The target is a TRAM domain-containing protein from Paenibacillus, or possibly one domain of it: MNDFVPGIKFEWIDRVACVEALAAKCVDIKFEEAMKGILLTCYCKHPERMTRKQESTLKRDVMKRAKDIKQERASPEIGDTVRVAKLAPNPLLGGLKQDGKNLVEAIVVDIRRTSFGLFFKVKRLSDGEIQEGNGHMIKAVVRRARSTHEVI

The starting design is a minibinder of 92 residues: MSEEEEIEFFEIAQEAKPEMEKLMEEAIKGFDIKDEQEKRDMLIFFSSTLLKMVEILKKSNKSIEEKRKLMEKMMKAFKKMIEAKAEEEKKQ

Modelled complex:
């Protein structure tokens, strides 16, 4: 019965913004839960007229974008605050190794792409010391230096 | 692993330590890297790789005698990896 109103149909206002907003939430929660928490009228006309096919297509694009956002948040940039594995003695090789259970906060001060891979210098917030390592020492990006995607 | 097996594996690793150090020194010379930062990056790469291989062996579901034999094979494989990486660098 609702479909008898001529000229009333689902229409995107800003699909890209909608996908981005939902994807940012879907890093942490399921699509269905993210849909409950979004004000769709900000992004489309007549959201109640969205078909199951349109919703399925939206879900696919949102979850694909959420995967990309998760990867981007794992890619540290200079100035980011990160959580790194603290160094511990290396009983096998001598020197120091990363201890994945003892995490400390640090600021990324240098990034080097070399033939041996991607390497980082970070300055630990607790003692100001420089720690060097590859990407495996970085366990999380806690805070971006730049304004980026919405993160709750 | 029992405490006794942990100690035995540590001894296996300690027996291999001189060869590990020799391989790391050979890598430094073989790549002829002048820049100190690049040299450290290379050392981080090879040492982290070797440590991971050793941890995988330590955690494997194998007898301590099998782990001893596999340590020797692992060191040969690590040497071949260094040689292959050096060959890749020459093509650049």
């Amino acid at each position: 019965m609702n479909d008898f109103v001529p000229g009333i149909k689902f229409e995107w206002i800003d699909r890209v913004a909608c996908v981005e907003a939902l994807a940012a939430k879907c890093v942490d929660i399921k699509f269905e839960e993210a849909m409950k928490g979004i004000l769709l009228t900000c992004y489309c006309k007549h959201p109640e007229r969205m078909t199951r096919k349109q919703e399925s297509t939206l879900k696919r694009d949102v979850m694909k974008r959420a995967k990309d956002i998760k990867q981007e948040r794992a890619s540290p940039e200079i100035g980011d605050t990160v959580r790194v594995a603290k160094l511990a003695p290396n009983p096998l090789l001598g020197g120091l190794k990363q201890d994945g259970k003892n995490l400390v906060e640090a600021i990324v001060v240098d990034i080097r792409r070399t033939s041996f891979g991607l390497f980082f210098k970070v300055k630990r917030l607790s003692d100001g010391e420089i720690q060097e390592g590859n990407g495996h020492m970085i366990k999380a990006v806690v805070r971006r230096a730049r304004s980026t995607h919405e993160v709750i | 692993m029992s405490e006794e097996e942990e100690i035995e594996f540590f001894e296996i690793a300690q027996e291999a330590k001189p060869e590990m150090e020799k391989l790391m020194e050979e890598a430094i010379k073989g790549f002829d890297i002048k820049d100190e930062q690049e040299k450290r990056d290379m050392l981080i790469f090879f040492s982290s790789t070797l440590l991971k291989m050793v941890e995988i062996l330590k955690k494997s579901n194998k007898s301590i005698e099998e782990k001893r034999k596999l340590m020797e094979k692992m060191m040969k494989a690590f040497k071949k990896m260094i040689e292959a990486k050096a060959e890749e660098e020459k093509k650049q």

The site spans a helical stretch of the target with its adjoining loops (K25 to Y43), the region from N90 to K97, and a group of strands and a loop between R112 and N134. It offers a mixture of hydrophobic, polar and charged side chains. All structures and binding outcomes here are computational predictions, and none has been measured in an assay.

Each round alters the reference, the best design up to that point. The first reference is the three-helix starting design, which the model cannot place on the target with any certainty.

## Round 1: K85N

K85N replaces a long, positive side chain in binder helix 3 with a short, neutral one. Without a reliable pose, K85 has no assignable partners. Predicted affinity decreases, and the substitution is dropped. The placement remains uncertain, so contacts offer no explanation.

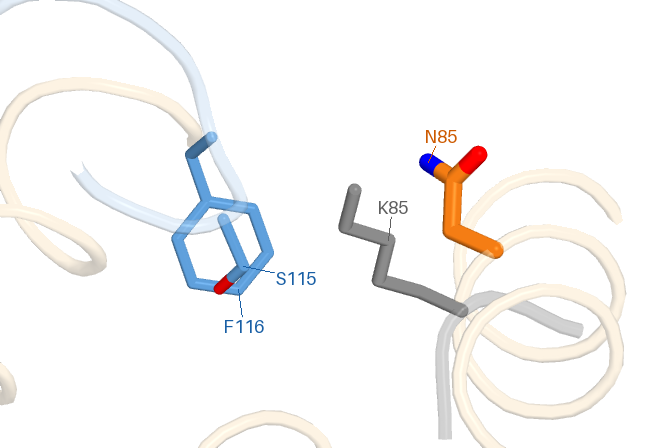
K85N near target S115 and F116, with the old side chain in gray, the new one in orange and target residues in blue. Only one of the repeated predictions is pictured each time, with dashes for its possible hydrogen bonds; the text counts only contacts that most of the models share.

## Round 2: F45H

F45, in helix 2 of the still unplaced binder, becomes histidine. The variant comes out ahead in the prediction and is the new reference. It has a credible pose, with H45 against target F116. Histidine keeps a flat ring while adding polarity, which may suit a partly exposed spot beside an aromatic residue.

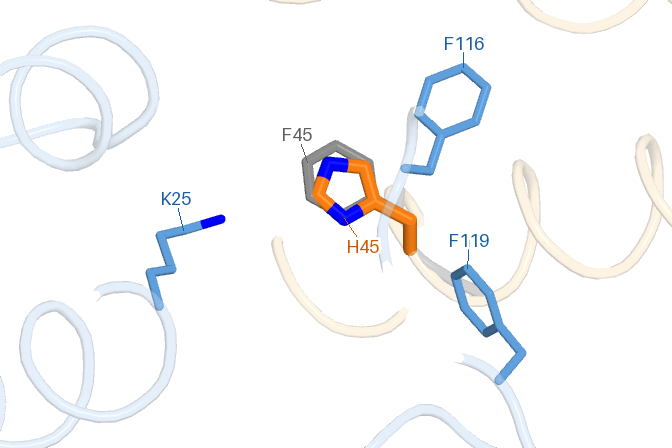
F45H with target K25, F116 and F119, the old binder superimposed on the new pose.

## Round 3: F10K

Binder F10, in helix 1, rests against target L92 and is changed to lysine. The substitution is predicted to be beneficial and is kept. K10 touches the same leucine. Its hydrocarbon stem can plausibly cover L92 while the charged tip stays in water, leaving less hydrophobic surface exposed than a phenyl ring would.

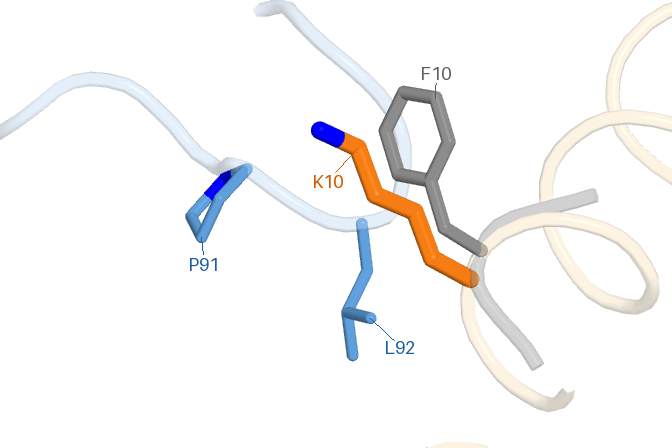
F10K beside target P91 and L92.

## Round 4: I33A

I33A shortens a binder loop residue that leans on target F116. This is predicted to be damaging, and I33 stays. With alanine the model no longer settles on a pose, which suggests that the interface at this stage depends on hydrophobic cover for F116.

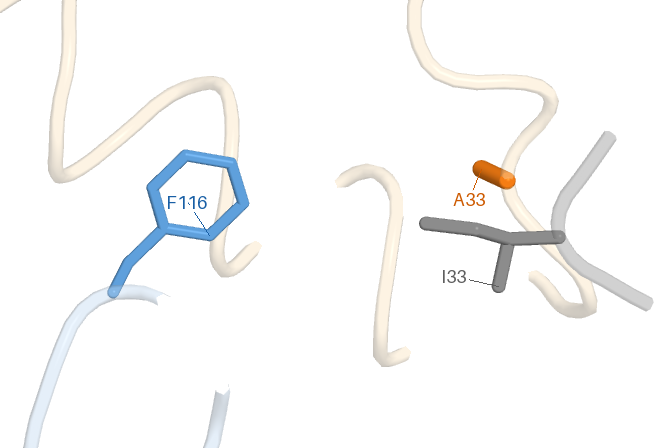
I33A next to target F116.

## Round 5: L51Q

In binder helix 2, L51 contacts target L93 and is replaced by glutamine. Predicted affinity increases, so Q51 joins the reference. The new side chain lies against target K97 instead. An amide probably fits better here, where the hydrophobic loop gives way to polar residues such as target N90 and K97.

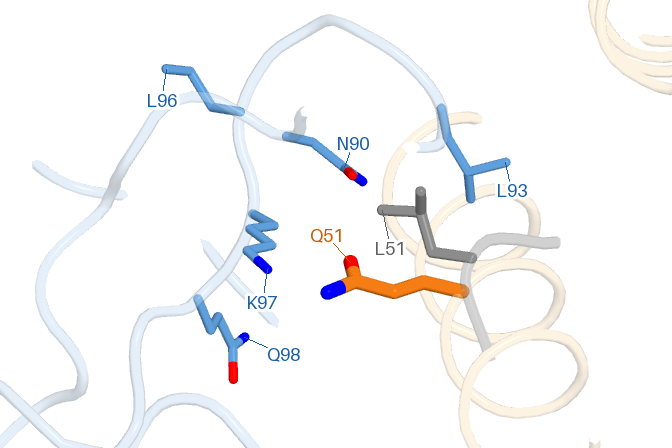
L51Q among target N90, L93, L96, K97 and Q98.

## Round 6: F78E

F78E puts a negative charge in helix 3, where the binder's phenylalanine has no consistent target partner. The variant scores above the reference in the prediction and replaces it.

E78 has no consistent partner either, but the interface shifts. Binder K17 gains a hydrogen bond to the backbone of target L93, and binder I82 reaches target F116. Binder A13, M20 and I33 lose their contacts with target L92, L93 and F116, respectively. The benefit seems indirect, perhaps a change in how the helices sit.

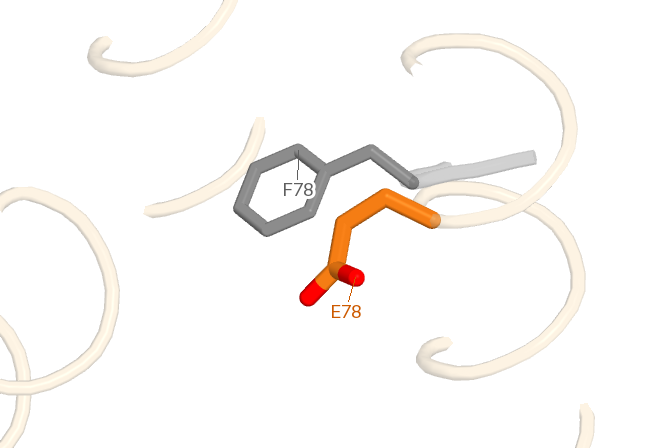
F78E, with the old binder superimposed on the new pose and no target residue close enough to draw.

## Round 7: A13G

Binder A13, in helix 1, only grazes target L93 and becomes glycine. The substitution is predicted to be deleterious and is discarded. G13 is equally marginal against L93, while a hydrogen bond that binder Q51 now makes to target N90 in the reference is lost. Glycine tends to loosen helices, which could disturb the fit around this loop.

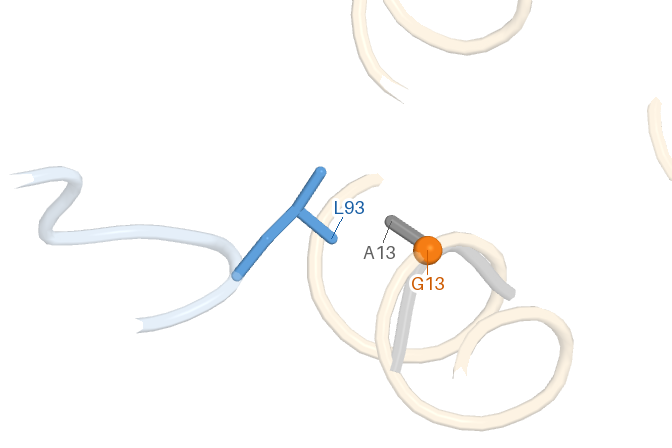
A13G near target L93, the old binder superimposed on the new pose.

## Round 8: L70A

L70A trims a helix 3 leucine that makes no lasting contact with the target. The change is predicted to be neutral, and the reference keeps L70. Alanine also stays clear of the target and is comfortable in a helix, which probably explains the tolerance.

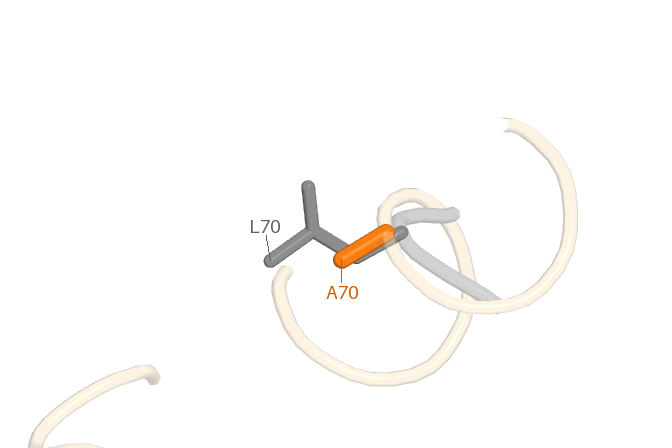
L70A, with no target residue near enough to show.

## Round 9: I44H

Binder I44, in helix 2, sits against target F119, E132 and G133 and is exchanged for histidine. The variant comes out behind in the prediction, so I44 remains. H44 keeps target E132 and G133 but loses F119, and a new contact between binder K85 and target S115 does not compensate. This strand surface appears to prefer a branched hydrophobic side chain, even though histidine suits the neighbouring position.

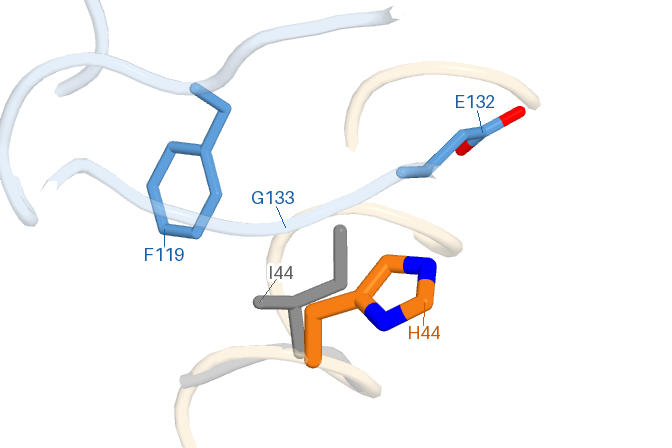
I44H against target F119, E132 and G133, the old binder superimposed on the new pose.

## Round 10: L43A, I82V and K85L

Binder L43, in helix 2, has no regular target contact and becomes alanine. In helix 3, I82 becomes valine and K85 becomes leucine. Both old helix 3 residues touch target F116, and K85 also hydrogen-bonds to the backbone of target S115. Together the substitutions are predicted to be advantageous, and all three are carried forward.

A43 stays off the target, V82 retains F116, and L85 gives up the hydrogen bond to nestle among target I29, E33 and F116. Binder K17, F31 and F46 gain packing with target L93, S115 and F116, respectively, while binder K52 loses a hydrogen bond to target H136. Fuller hydrophobic enclosure of F116 is a plausible reason, but no single substitution can be credited.

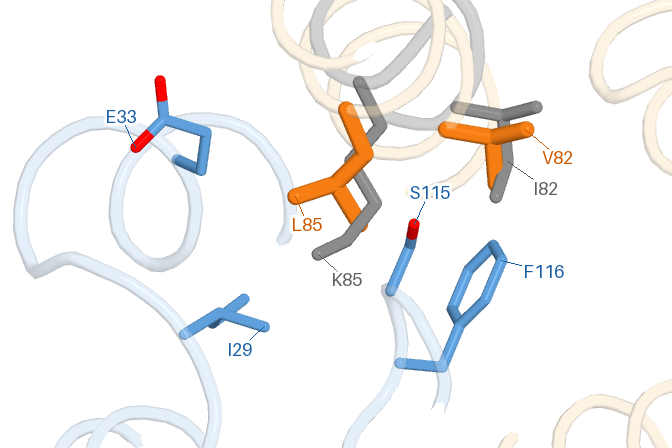
K85L and I82V with target I29, E33, S115 and F116, the old binder superimposed on the new pose.

## Round 11: K10F, K62F and A77E

K10F restores the binder's phenylalanine beside target L92, K62F alters a loop residue away from the interface, and A77E replaces a helix 3 alanine that rests on target G37. Predicted affinity decreases, and none is kept.

F10 still meets target L92, as binder A13 now does, and F62 finds no partner. E77 no longer holds target G37, while binder M81, A84 and L85 lose target G37, K36 and E33, respectively. Glutamate may be too large for the close approach to G37, though round 3 suggests that F10 shares the cost.

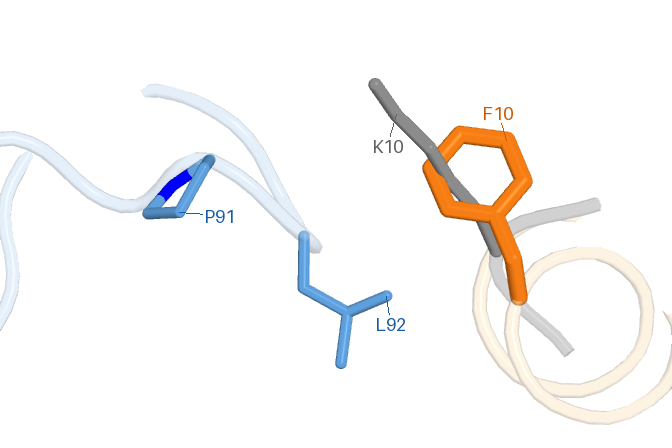
K10F beside target P91 and L92.

## Round 12: M24L, E72K and E78K

M24L in helix 1 accompanies two charge reversals in helix 3, E72K and E78K. Binder M24 and E72 have no stable target contacts, and E78 now just brushes target K25 and G37. The variant scores far below the reference in the prediction and is set aside.

L24 and K72 remain off the target, and K78 only skims target F116. Binder K17, F31 and F46 lose the packing gained in round 10. Repulsion between K78 and target K25 could contribute, but the three effects cannot be separated.

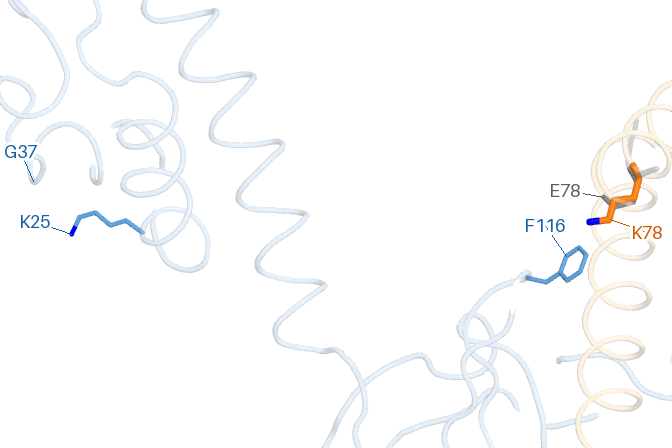
E78K near target K25, G37 and F116.

## Round 13: M74E

Binder M74, in helix 3, lies against target L39 and is changed to glutamate. The prediction puts this variant behind, and M74 stays. E74 fails to hold L39, binder A77 leaves target G37, and binder K17 and V54 lose their packing with target L93. A new salt bridge from binder D35 to target R112 does not offset this. A carboxylate is probably a poor partner for the leucine.

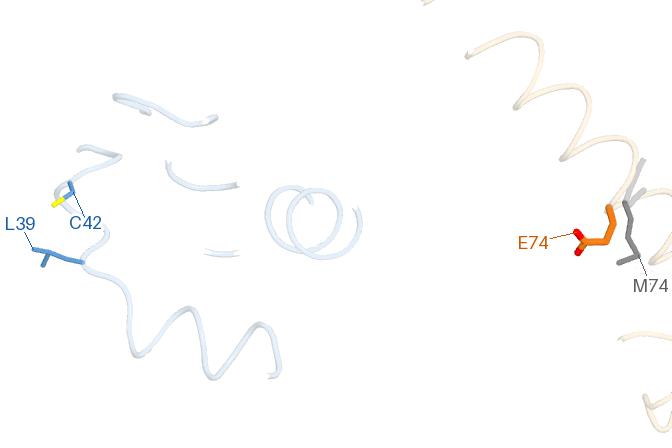
M74E with target L39 and C42.

## Round 14: F31V

F31V shrinks a helix 1 residue of the binder that covers target S115 and F116. Predicted affinity decreases sharply, and F31 is retained. V31 hardly reaches S115 and misses F116. Further away, binder K17 and V54 lose packing with target L93, and binder A84 with target K36. The large ring likely braces the whole pose against the F116 loop.

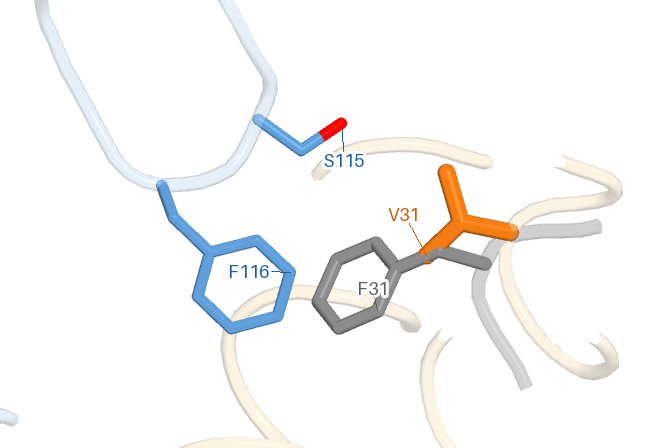
F31V next to target S115 and F116.

## Round 15: L50E, V54L and M81F

L50E and V54L change two helix 2 residues that touch target L93. M81F changes a helix 3 residue spanning target I29, E33 and G37. The combination is predicted to be strongly deleterious and is not adopted.

E50 still meets target L93, L54 touches both L92 and L93, and F81 keeps I29 but exchanges E33 and G37 for F116. Binder F46 loses target F116, and binder A77 loses target G37. A charge against leucine and crowding by the rigid ring are both possible causes, and neither is tested alone.

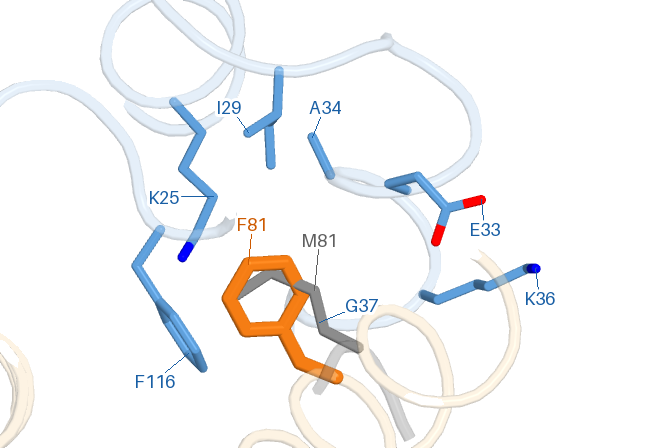
M81F among target residues including I29, E33, G37 and F116.

## Round 16: R40K

Binder R40, in helix 2, forms a salt bridge with target E132 while lying near the like-charged target K121, and becomes lysine. The substitution is predicted to be tolerated, with essentially no change, so the reference stands. K40 preserves the bridge and lies against E132, suggesting that either positive side chain serves.

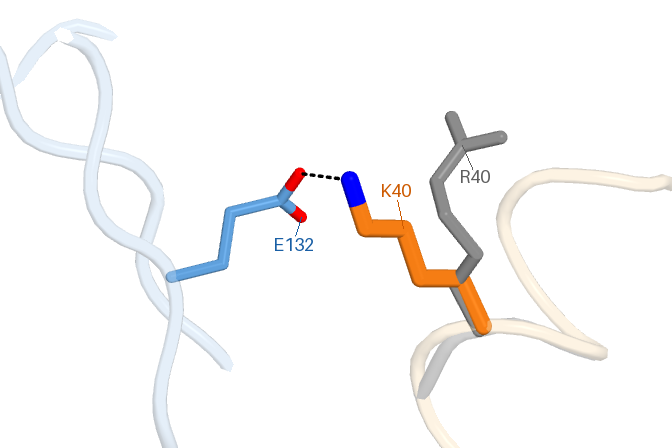
R40K with target E132.

## What the target wants

The best design overall is the one from round 10, with F10K, L43A, F45H, L51Q, F78E, I82V and K85L. It scores far above the start in the prediction and has a confidently modelled interface: MSEEEEIEFKEIAQEAKPEMEKLMEEAIKGFDIKDEQEKRDMAIHFSSTLQKMVEILKKSNKSIEEKRKLMEKMMKAEKKMVEALAEEEKKQ

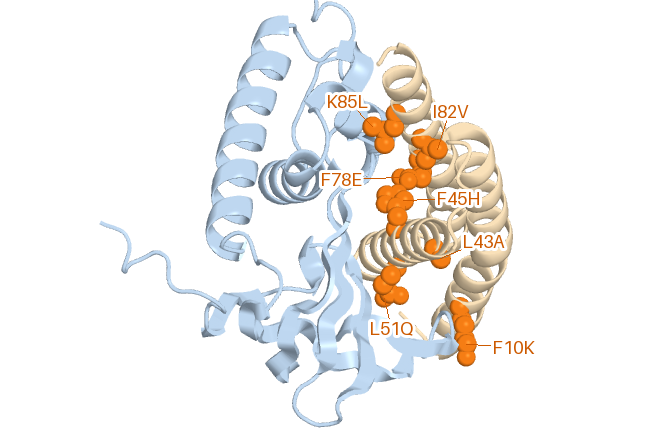
The final complex, with the target in pale blue, the binder in pale orange and side chains that differ from the start as orange spheres.

The predictions favor enclosing target F116 with rings and hydrophobic side chains, here binder F31, M42, H45, F46, V82 and L85. Next to these, hydrophobic I44 covers target F119. Helix 3 follows the target's helical stretch, with M74 on target L39, small A77 on G37, and M81 and L85 on I29 and E33.

At target L92 and L93, the favored design combines hydrophobic contact from binder F9, L50 and V54 with polar residues around the edge. Lysine is preferred to phenylalanine at binder position 10 and glutamine to leucine at 51, where it bonds to target N90. Binder Q14 and K17 hydrogen-bond to the loop's backbone.

Salt bridges join binder R40, D41 and E88 to target E132, R112 and K30, respectively. Only position 40 is varied, and arginine and lysine do about equally well there. Glutamate is favored over phenylalanine at binder position 78, apparently indirectly.

The predictions argue against shrinking binder F31, putting histidine at 44 or glutamate at 74, and placing glycine at 13. Glutamate at 50 or 77, lysine at 78 and phenylalanine at 81 also warrant caution, though each is seen only in combination with other substitutions.